Scientist: The target is a bacterial ferritin: MIASGIVQKLNAQMNQEFYTSNLYLQLSQRCSENSLNGTALFLRHQAQNTVTQMMRMYEYIKQSGATPVLQEQHARCGEFSTLEDLFEQTVSDYQKRINALTSLTEDAQAANDKSTINFLKRYRKEEIVDGTLLQIILDEVRSAKKAGINMQQTDHYLVGVIDRYH

The starting design is a 77-residue minibinder: GKYDIEIDPNSPDDLREKLRIIADRFLDVLADLNEVRAEGGPDAPERIAAIKEAMGDGFDAFAYVEAALEDLLARLQ

Where do they meet?

Colleague: The binder's first helix lies across a hydrophobic patch formed by the target's Phe18, Leu25, Val51 and Met54, with Arg44 and Gln48 alongside. Its second helix reaches the target's Met55 and Tyr58. All structures and outcomes here are computed, not measured, so real binding may differ. Each design is compared with the template, the best so far.

Scientist: How do leucine in place of the binder's Asp28 and phenylalanine in place of its Tyr64 affect recognition?

Colleague: Predicted recognition suffers badly, and no reliable pose emerges. Asp28 forms a salt bridge with the target's Arg44, which leucine cannot do, while Tyr64 rests against the target's Tyr58. The lost charge is a plausible cause, but the substitutions come together.

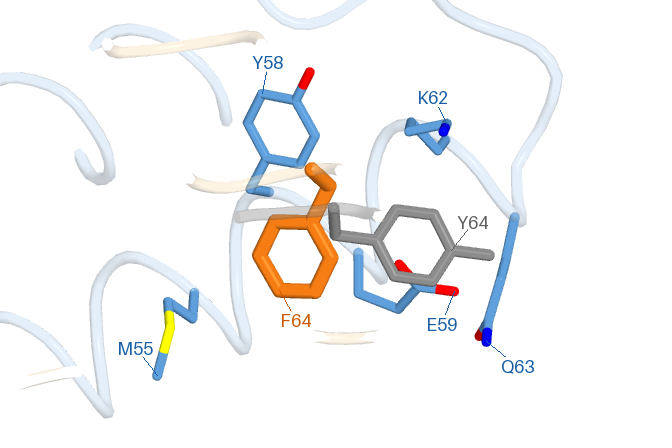
Phenylalanine in place of Tyr64 near the target's Met55, Tyr58 and Glu59, with the old side chain gray, the new orange and target residues blue. In every panel, a dashed line is a polar contact in that particular model; the text goes by what most predictions agree on, which may be fewer bonds.

Scientist: Can tryptophan in place of Phe26, with glycine in place of Ala31, out-bind the template?

Colleague: No, it is predicted to fall far short. Tryptophan meets the same target residues, Phe18, Val51 and Met54, but the binder shifts. Glycine only grazes the target's Leu25, where alanine packed, and the binder's Leu27 loses that contact too. The bigger ring may fit poorly, or glycine may loosen the helix.

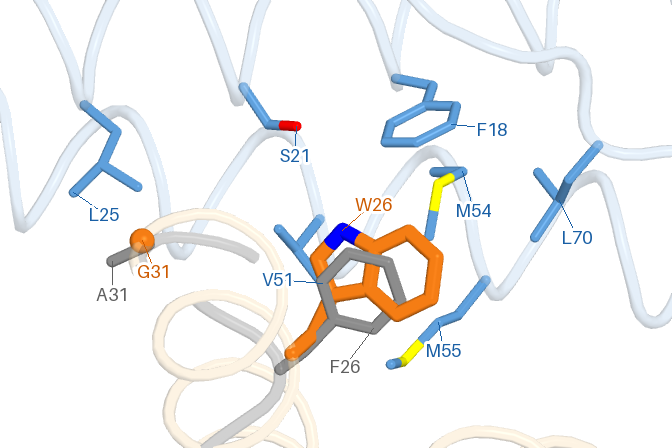
Tryptophan in place of Phe26 and glycine in place of Ala31, near the target's Phe18, Leu25 and Val51.

Scientist: Is it true that methionine in place of Leu19, with leucine in place of Arg20, binds more poorly?

Colleague: No, predicted binding is comparable. Methionine keeps the contact with the target's Thr52 and reaches its Met55. Leu20 settles against the target's Gln48 and makes a backbone hydrogen bond to it, but the binder's Asp24 loses its own bond there. Gains and losses may cancel.

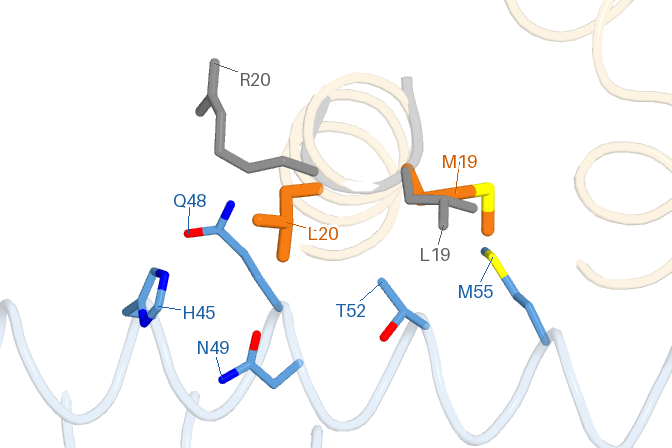
Methionine in place of Leu19 and leucine in place of Arg20, near the target's Gln48, Thr52 and Met55.

Scientist: Is a design with tryptophan in place of Phe26 and isoleucine in place of Leu30 tighter or looser?

Colleague: Much looser, by prediction, with no dependable placement. Both original residues press on the target's Phe18, and Leu30 also covers its Asn22 and Leu25. Tryptophan adds bulk and isoleucine branches near the backbone, so this patch may need shape as well as hydrophobicity.

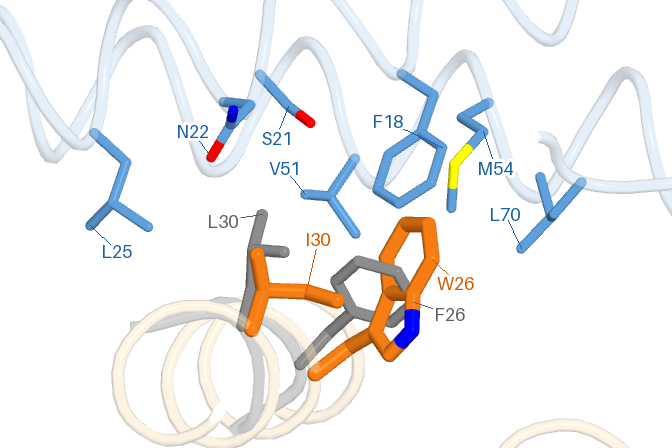
Tryptophan in place of Phe26 and isoleucine in place of Leu30, overlaid on the template's pose near the target's Phe18 and Leu25.

Scientist: Does tyrosine in place of Ala23, with isoleucine in place of Ala68, do anything to binding?

Colleague: Yes, it greatly weakens predicted binding, leaving the pose uncertain. Ala23 sits against the target's Gln48 and Val51, and Ala68 against its Tyr58. Alanines let helices approach closely, so either larger side chain could hold the surfaces apart.

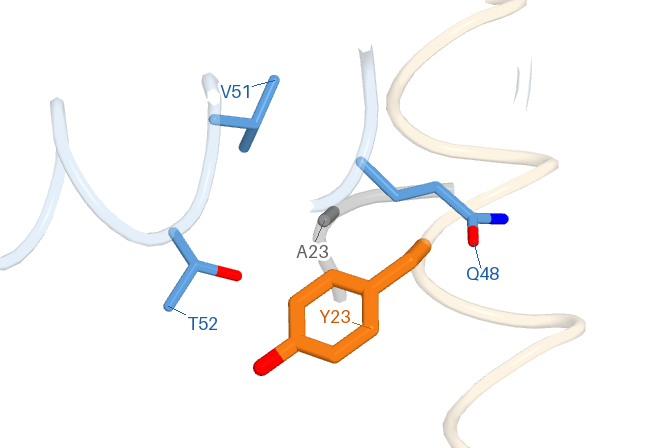
Tyrosine in place of Ala23, near the target's Gln48, Val51 and Thr52.

Scientist: What happens to recognition with glutamate in place of Asn34 and tryptophan in place of Arg37?

Colleague: It drops sharply in the prediction, which finds no convincing pose. Asn34 hydrogen-bonds to the target's Asn22, while Arg37 pairs with its Glu72 and bonds to its Gln73 backbone. Removing a positive charge and adding a negative one near that glutamate may be unfavorable, as may the bulky ring.

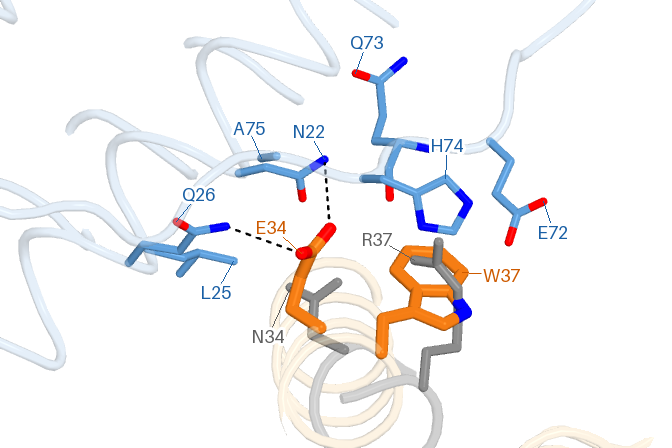
Glutamate in place of Asn34 and tryptophan in place of Arg37, near the target's Asn22, Glu72 and Gln73.

Scientist: Can phenylalanine in place of both Leu27 and Tyr64 beat the template?

Colleague: No, its predicted binding is far weaker. Phe27 keeps leucine's target neighbors, including Arg44, Ala47 and Val51, but the binder moves and its Asp24 loses the salt bridge to Arg44. Phe64 no longer holds against the target's Tyr58. The ring at 27 may be wedging the helix out of position.

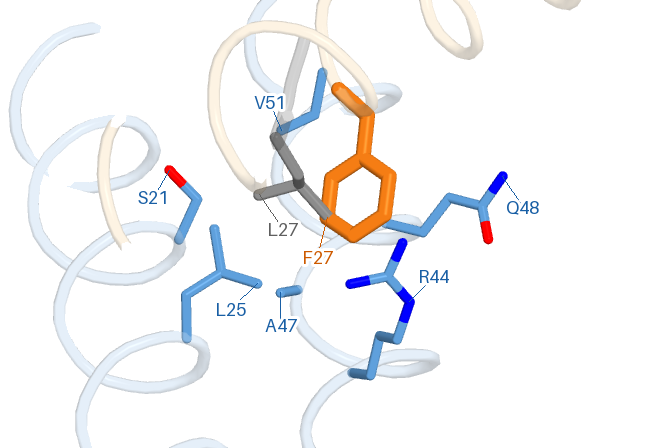
Phenylalanine in place of Leu27, near the target's Leu25, Arg44, Ala47 and Val51.

Scientist: Am I right that leucine in place of Asp24, with isoleucine in place of Leu72, weakens binding?

Colleague: Yes, heavily in the prediction, and the binder finds no clear position. Asp24 pairs with the target's Arg44 and hydrogen-bonds to its Gln48, and leucine's side chain can do neither. Leu72 touches the target's Phe18, so that substitution may contribute too.

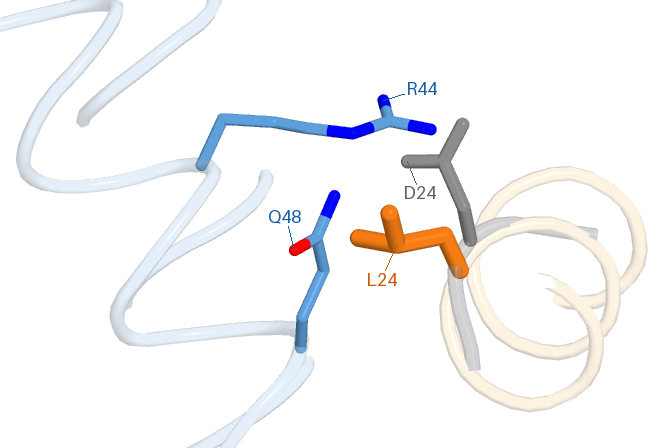
Leucine in place of Asp24, overlaid on the template's pose near the target's Arg44 and Gln48.

Scientist: Tighter or looser with methionine in place of Ala23 and glutamate in place of Asp24?

Colleague: Far looser, as modelled, without a trustworthy pose. Glutamate keeps the charge but is longer, which may spoil the geometry with the target's Arg44 and Gln48. Methionine could also crowd the space alanine occupies beside the target's Val51.

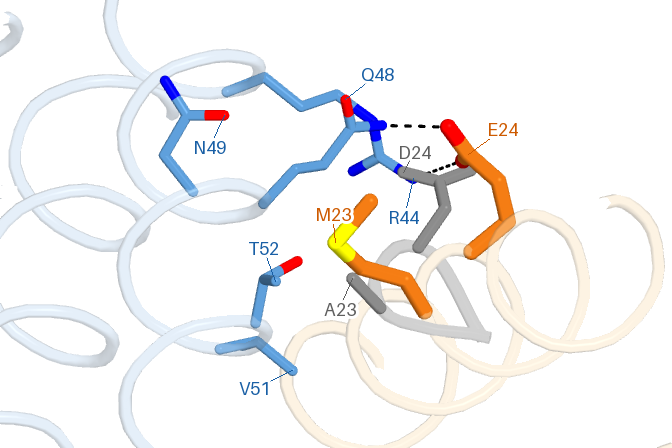
Methionine in place of Ala23 and glutamate in place of Asp24, near the target's Arg44, Gln48 and Val51.

Scientist: Does aspartate in place of Asn10, with phenylalanine in place of the binder's Met55, change binding at all?

Colleague: Yes, it greatly strengthens predicted binding, and this becomes the template. Neither original residue steadily touches the target, nor does Asp10, in its loop. Phe55 packs against the target's Met55, and the pose shifts, bringing the binder's Phe59 onto the target's Met54, Met55 and Tyr58 while giving up some contact with its Leu25. That hydrophobic packing may explain the gain, though neither substitution is tested alone.

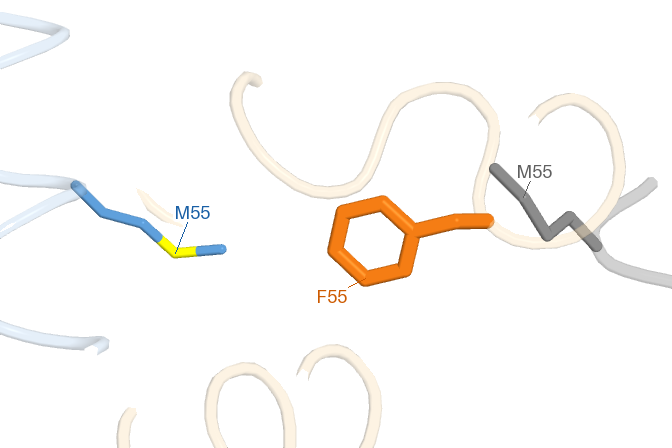
Phenylalanine in place of the binder's Met55, beside the target's Met55.

Scientist: How does recognition respond to serine in place of Phe26 and asparagine in place of Asp28?

Colleague: It is expected to suffer severely, and no firm pose remains. Serine is too small and polar to replace a ring covering the target's Phe18, Val51, Met54 and Met55. Asparagine lacks the charge that pairs with the target's Arg44. Either loss could be responsible.

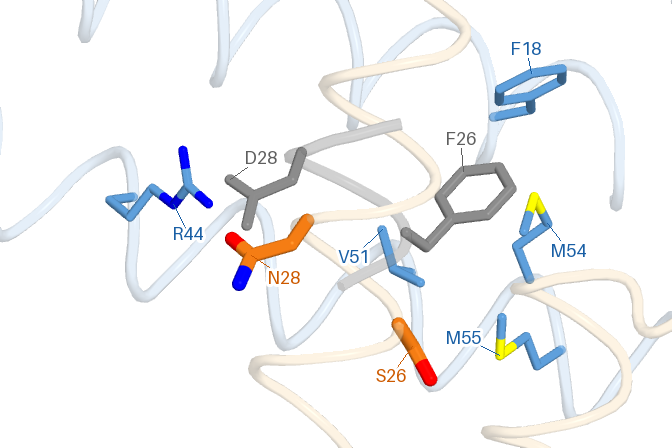
Serine in place of Phe26 and asparagine in place of Asp28, overlaid on the template's pose near the target's Phe18, Arg44 and Val51.

Scientist: Can histidine in place of Arg20, with tryptophan in place of Ala38, out-bind the template?

Colleague: No, the prediction is a tie. Histidine only brushes the target's Gln48, where arginine now packs. Tryptophan reaches the target's Arg76, whereas alanine just skims its Ala75. Both positions seem peripheral enough to tolerate change.

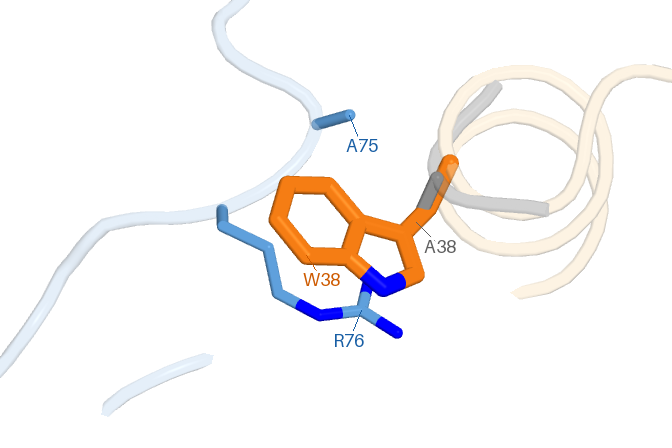
Tryptophan in place of Ala38, near the target's Ala75 and Arg76.

Scientist: Is it true that methionine in place of Ala23, with glutamine in place of Asp24, binds more poorly?

Colleague: Yes, predicted binding is much poorer, with the placement unresolved. Glutamine can hydrogen-bond but cannot form aspartate's salt bridge with the target's Arg44. Since charged glutamate also fares badly alongside Met23, crowding by methionine could explain both results, as could the longer side chain at 24.

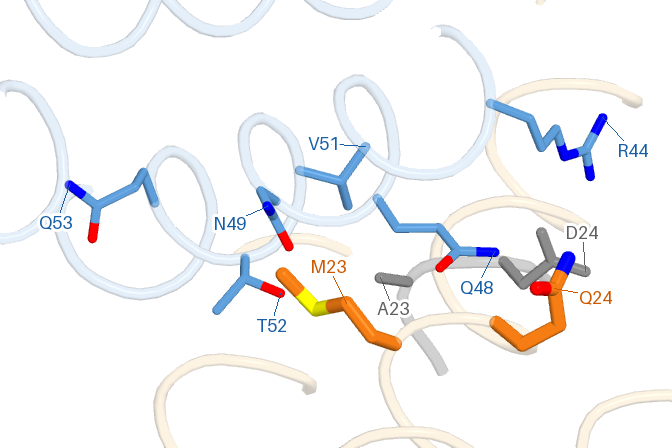
Methionine in place of Ala23 and glutamine in place of Asp24, near the target's Arg44, Gln48 and Val51.

Scientist: Is isoleucine in place of Arg37, with methionine in place of Phe59, tighter or looser?

Colleague: Neither; predicted affinity roughly matches the template. Isoleucine gives up the salt bridge to the target's Glu72, which therefore seems dispensable here. Met59 loses the target's Leu70 but still covers its Met54, Met55 and Tyr58, suggesting that this position needs hydrophobic bulk more than a ring.

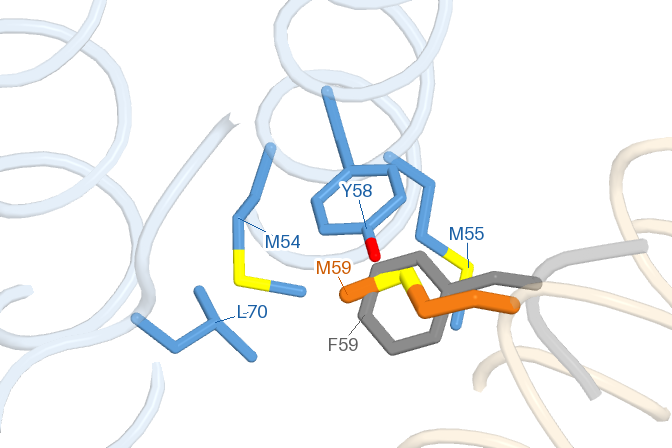
Methionine in place of Phe59, near the target's Met54, Met55, Tyr58 and Leu70.

Scientist: Does phenylalanine in place of Tyr3, with asparagine in place of Arg37, make any difference?

Colleague: Yes, it strengthens predicted binding, and both substitutions join the template. Asn37 trades the salt bridge with the target's Glu72 for a hydrogen bond to its Gln73 backbone. The binder's Phe55 moves from the target's Met55 to its Phe18. Position 3, in a loop, has no lasting target contact either way, so any effect there is presumably indirect.

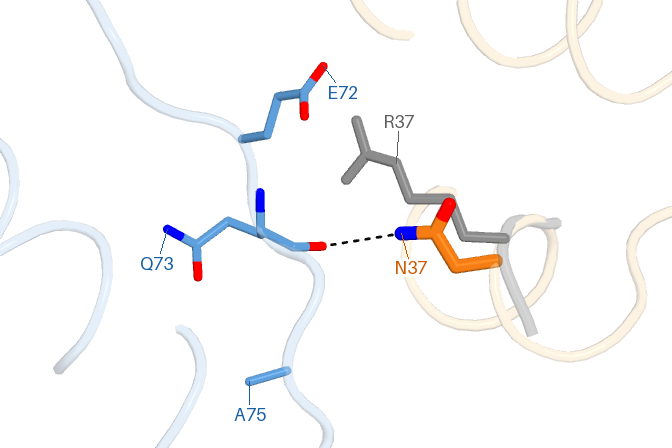
Asparagine in place of Arg37, near the target's Glu72, Gln73 and Ala75.

Scientist: What does leucine in place of both Phe26 and Phe62 do to recognition?

Colleague: Predicted recognition suffers. Leu26 scarcely reaches the target's Val51 and loses its Phe18, Met54 and Met55. Leu62 keeps the target's Thr52 and Met55 but loses its Arg56. The smaller side chains probably leave the surface underfilled, most visibly at 26.

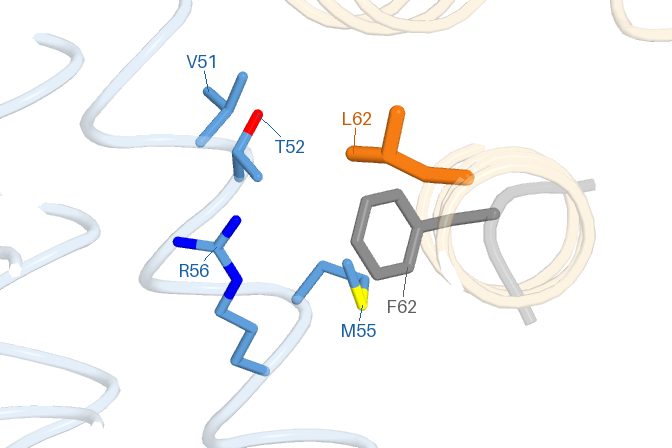
Leucine in place of Phe62, near the target's Thr52, Met55 and Arg56.

Scientist: Can arginine in place of Asn37, with methionine in place of Phe55, beat the template?

Colleague: No, they are predicted to tie. Arginine makes the same bond to the target's Gln73 backbone, and methionine packs on its Phe18 as phenylalanine does. Both substitutions restore starting residues, so neither Asn37 nor Phe55 appears necessary for the earlier gains. That points to the binder's Phe3 and Asp10, whose effect the contacts do not explain.

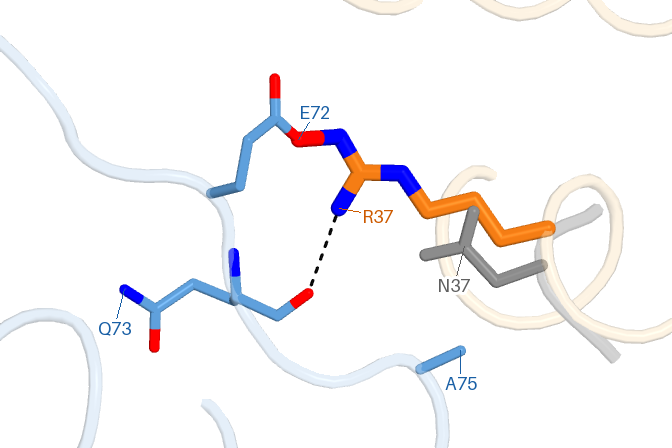
Arginine in place of Asn37, near the target's Glu72, Gln73 and Ala75.

Scientist: Am I right that leucine in place of Asp24, with phenylalanine in place of Gly58, weakens binding?

Colleague: Yes, predicted binding is weaker. Leucine only grazes the target's Arg44 and Gln48, losing aspartate's salt bridge and hydrogen bonds. Phe58, like glycine, hardly meets the target's Met55. The missing polar contacts are the likelier cause.

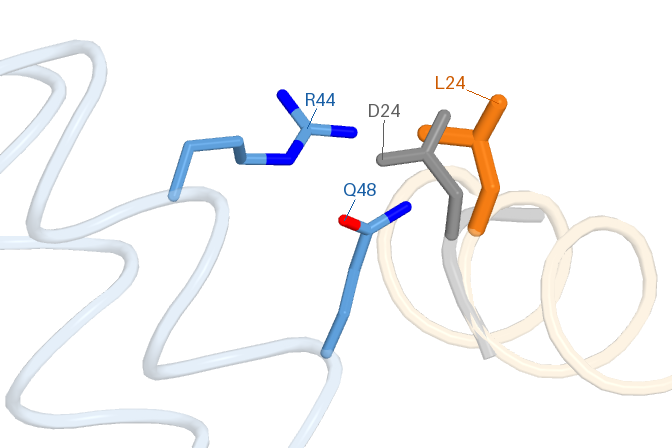
Leucine in place of Asp24, near the target's Arg44 and Gln48.

Scientist: Which design is best overall?

Colleague: The template carrying Phe3, Asp10, Asn37 and Phe55, with a confidently modelled interface and far stronger predicted binding than the start: GKFDIEIDPDSPDDLREKLRIIADRFLDVLADLNEVNAEGGPDAPERIAAIKEAFGDGFDAFAYVEAALEDLLARLQ

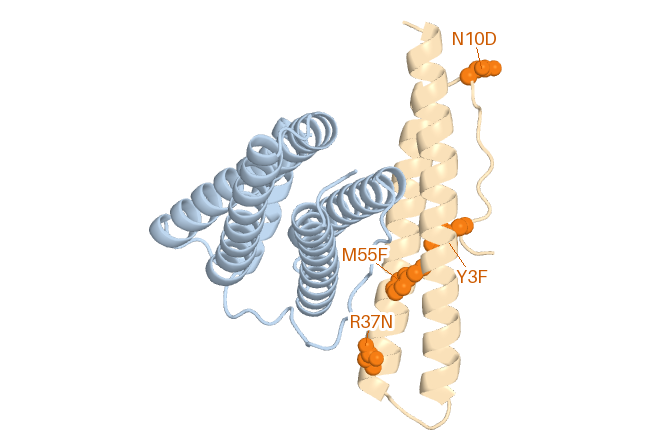
The final complex, with the target pale blue, the binder pale orange and side chains that differ from the start as orange spheres.

Scientist: So what does this target want from a binder?

Colleague: The predictions favor closely fitted hydrophobic residues on the binder's first helix: phenylalanine at 26 over the target's Phe18, Val51 and Met54, leucines at 27 and 30, and a small alanine at 23. Beside them, aspartates at 24 and 28 pair with the target's Arg44, and Asn34 bonds to its Asn22.

On the second helix, they favor phenylalanine or methionine at 55, against the target's Phe18, and at 59, against its Met54, Met55 and Tyr58. The binder's Phe62 covers the target's Thr52, Met55 and Arg56, and its Glu66 pairs with that arginine. Binder positions 19, 20, 37 and 38 tolerate some variety.

Because the substitutions come in pairs, each warning is an inference, but the predictions argue against enlarging Ala23 or Leu27, making Phe26 bigger or smaller, and replacing either aspartate that faces the target's Arg44.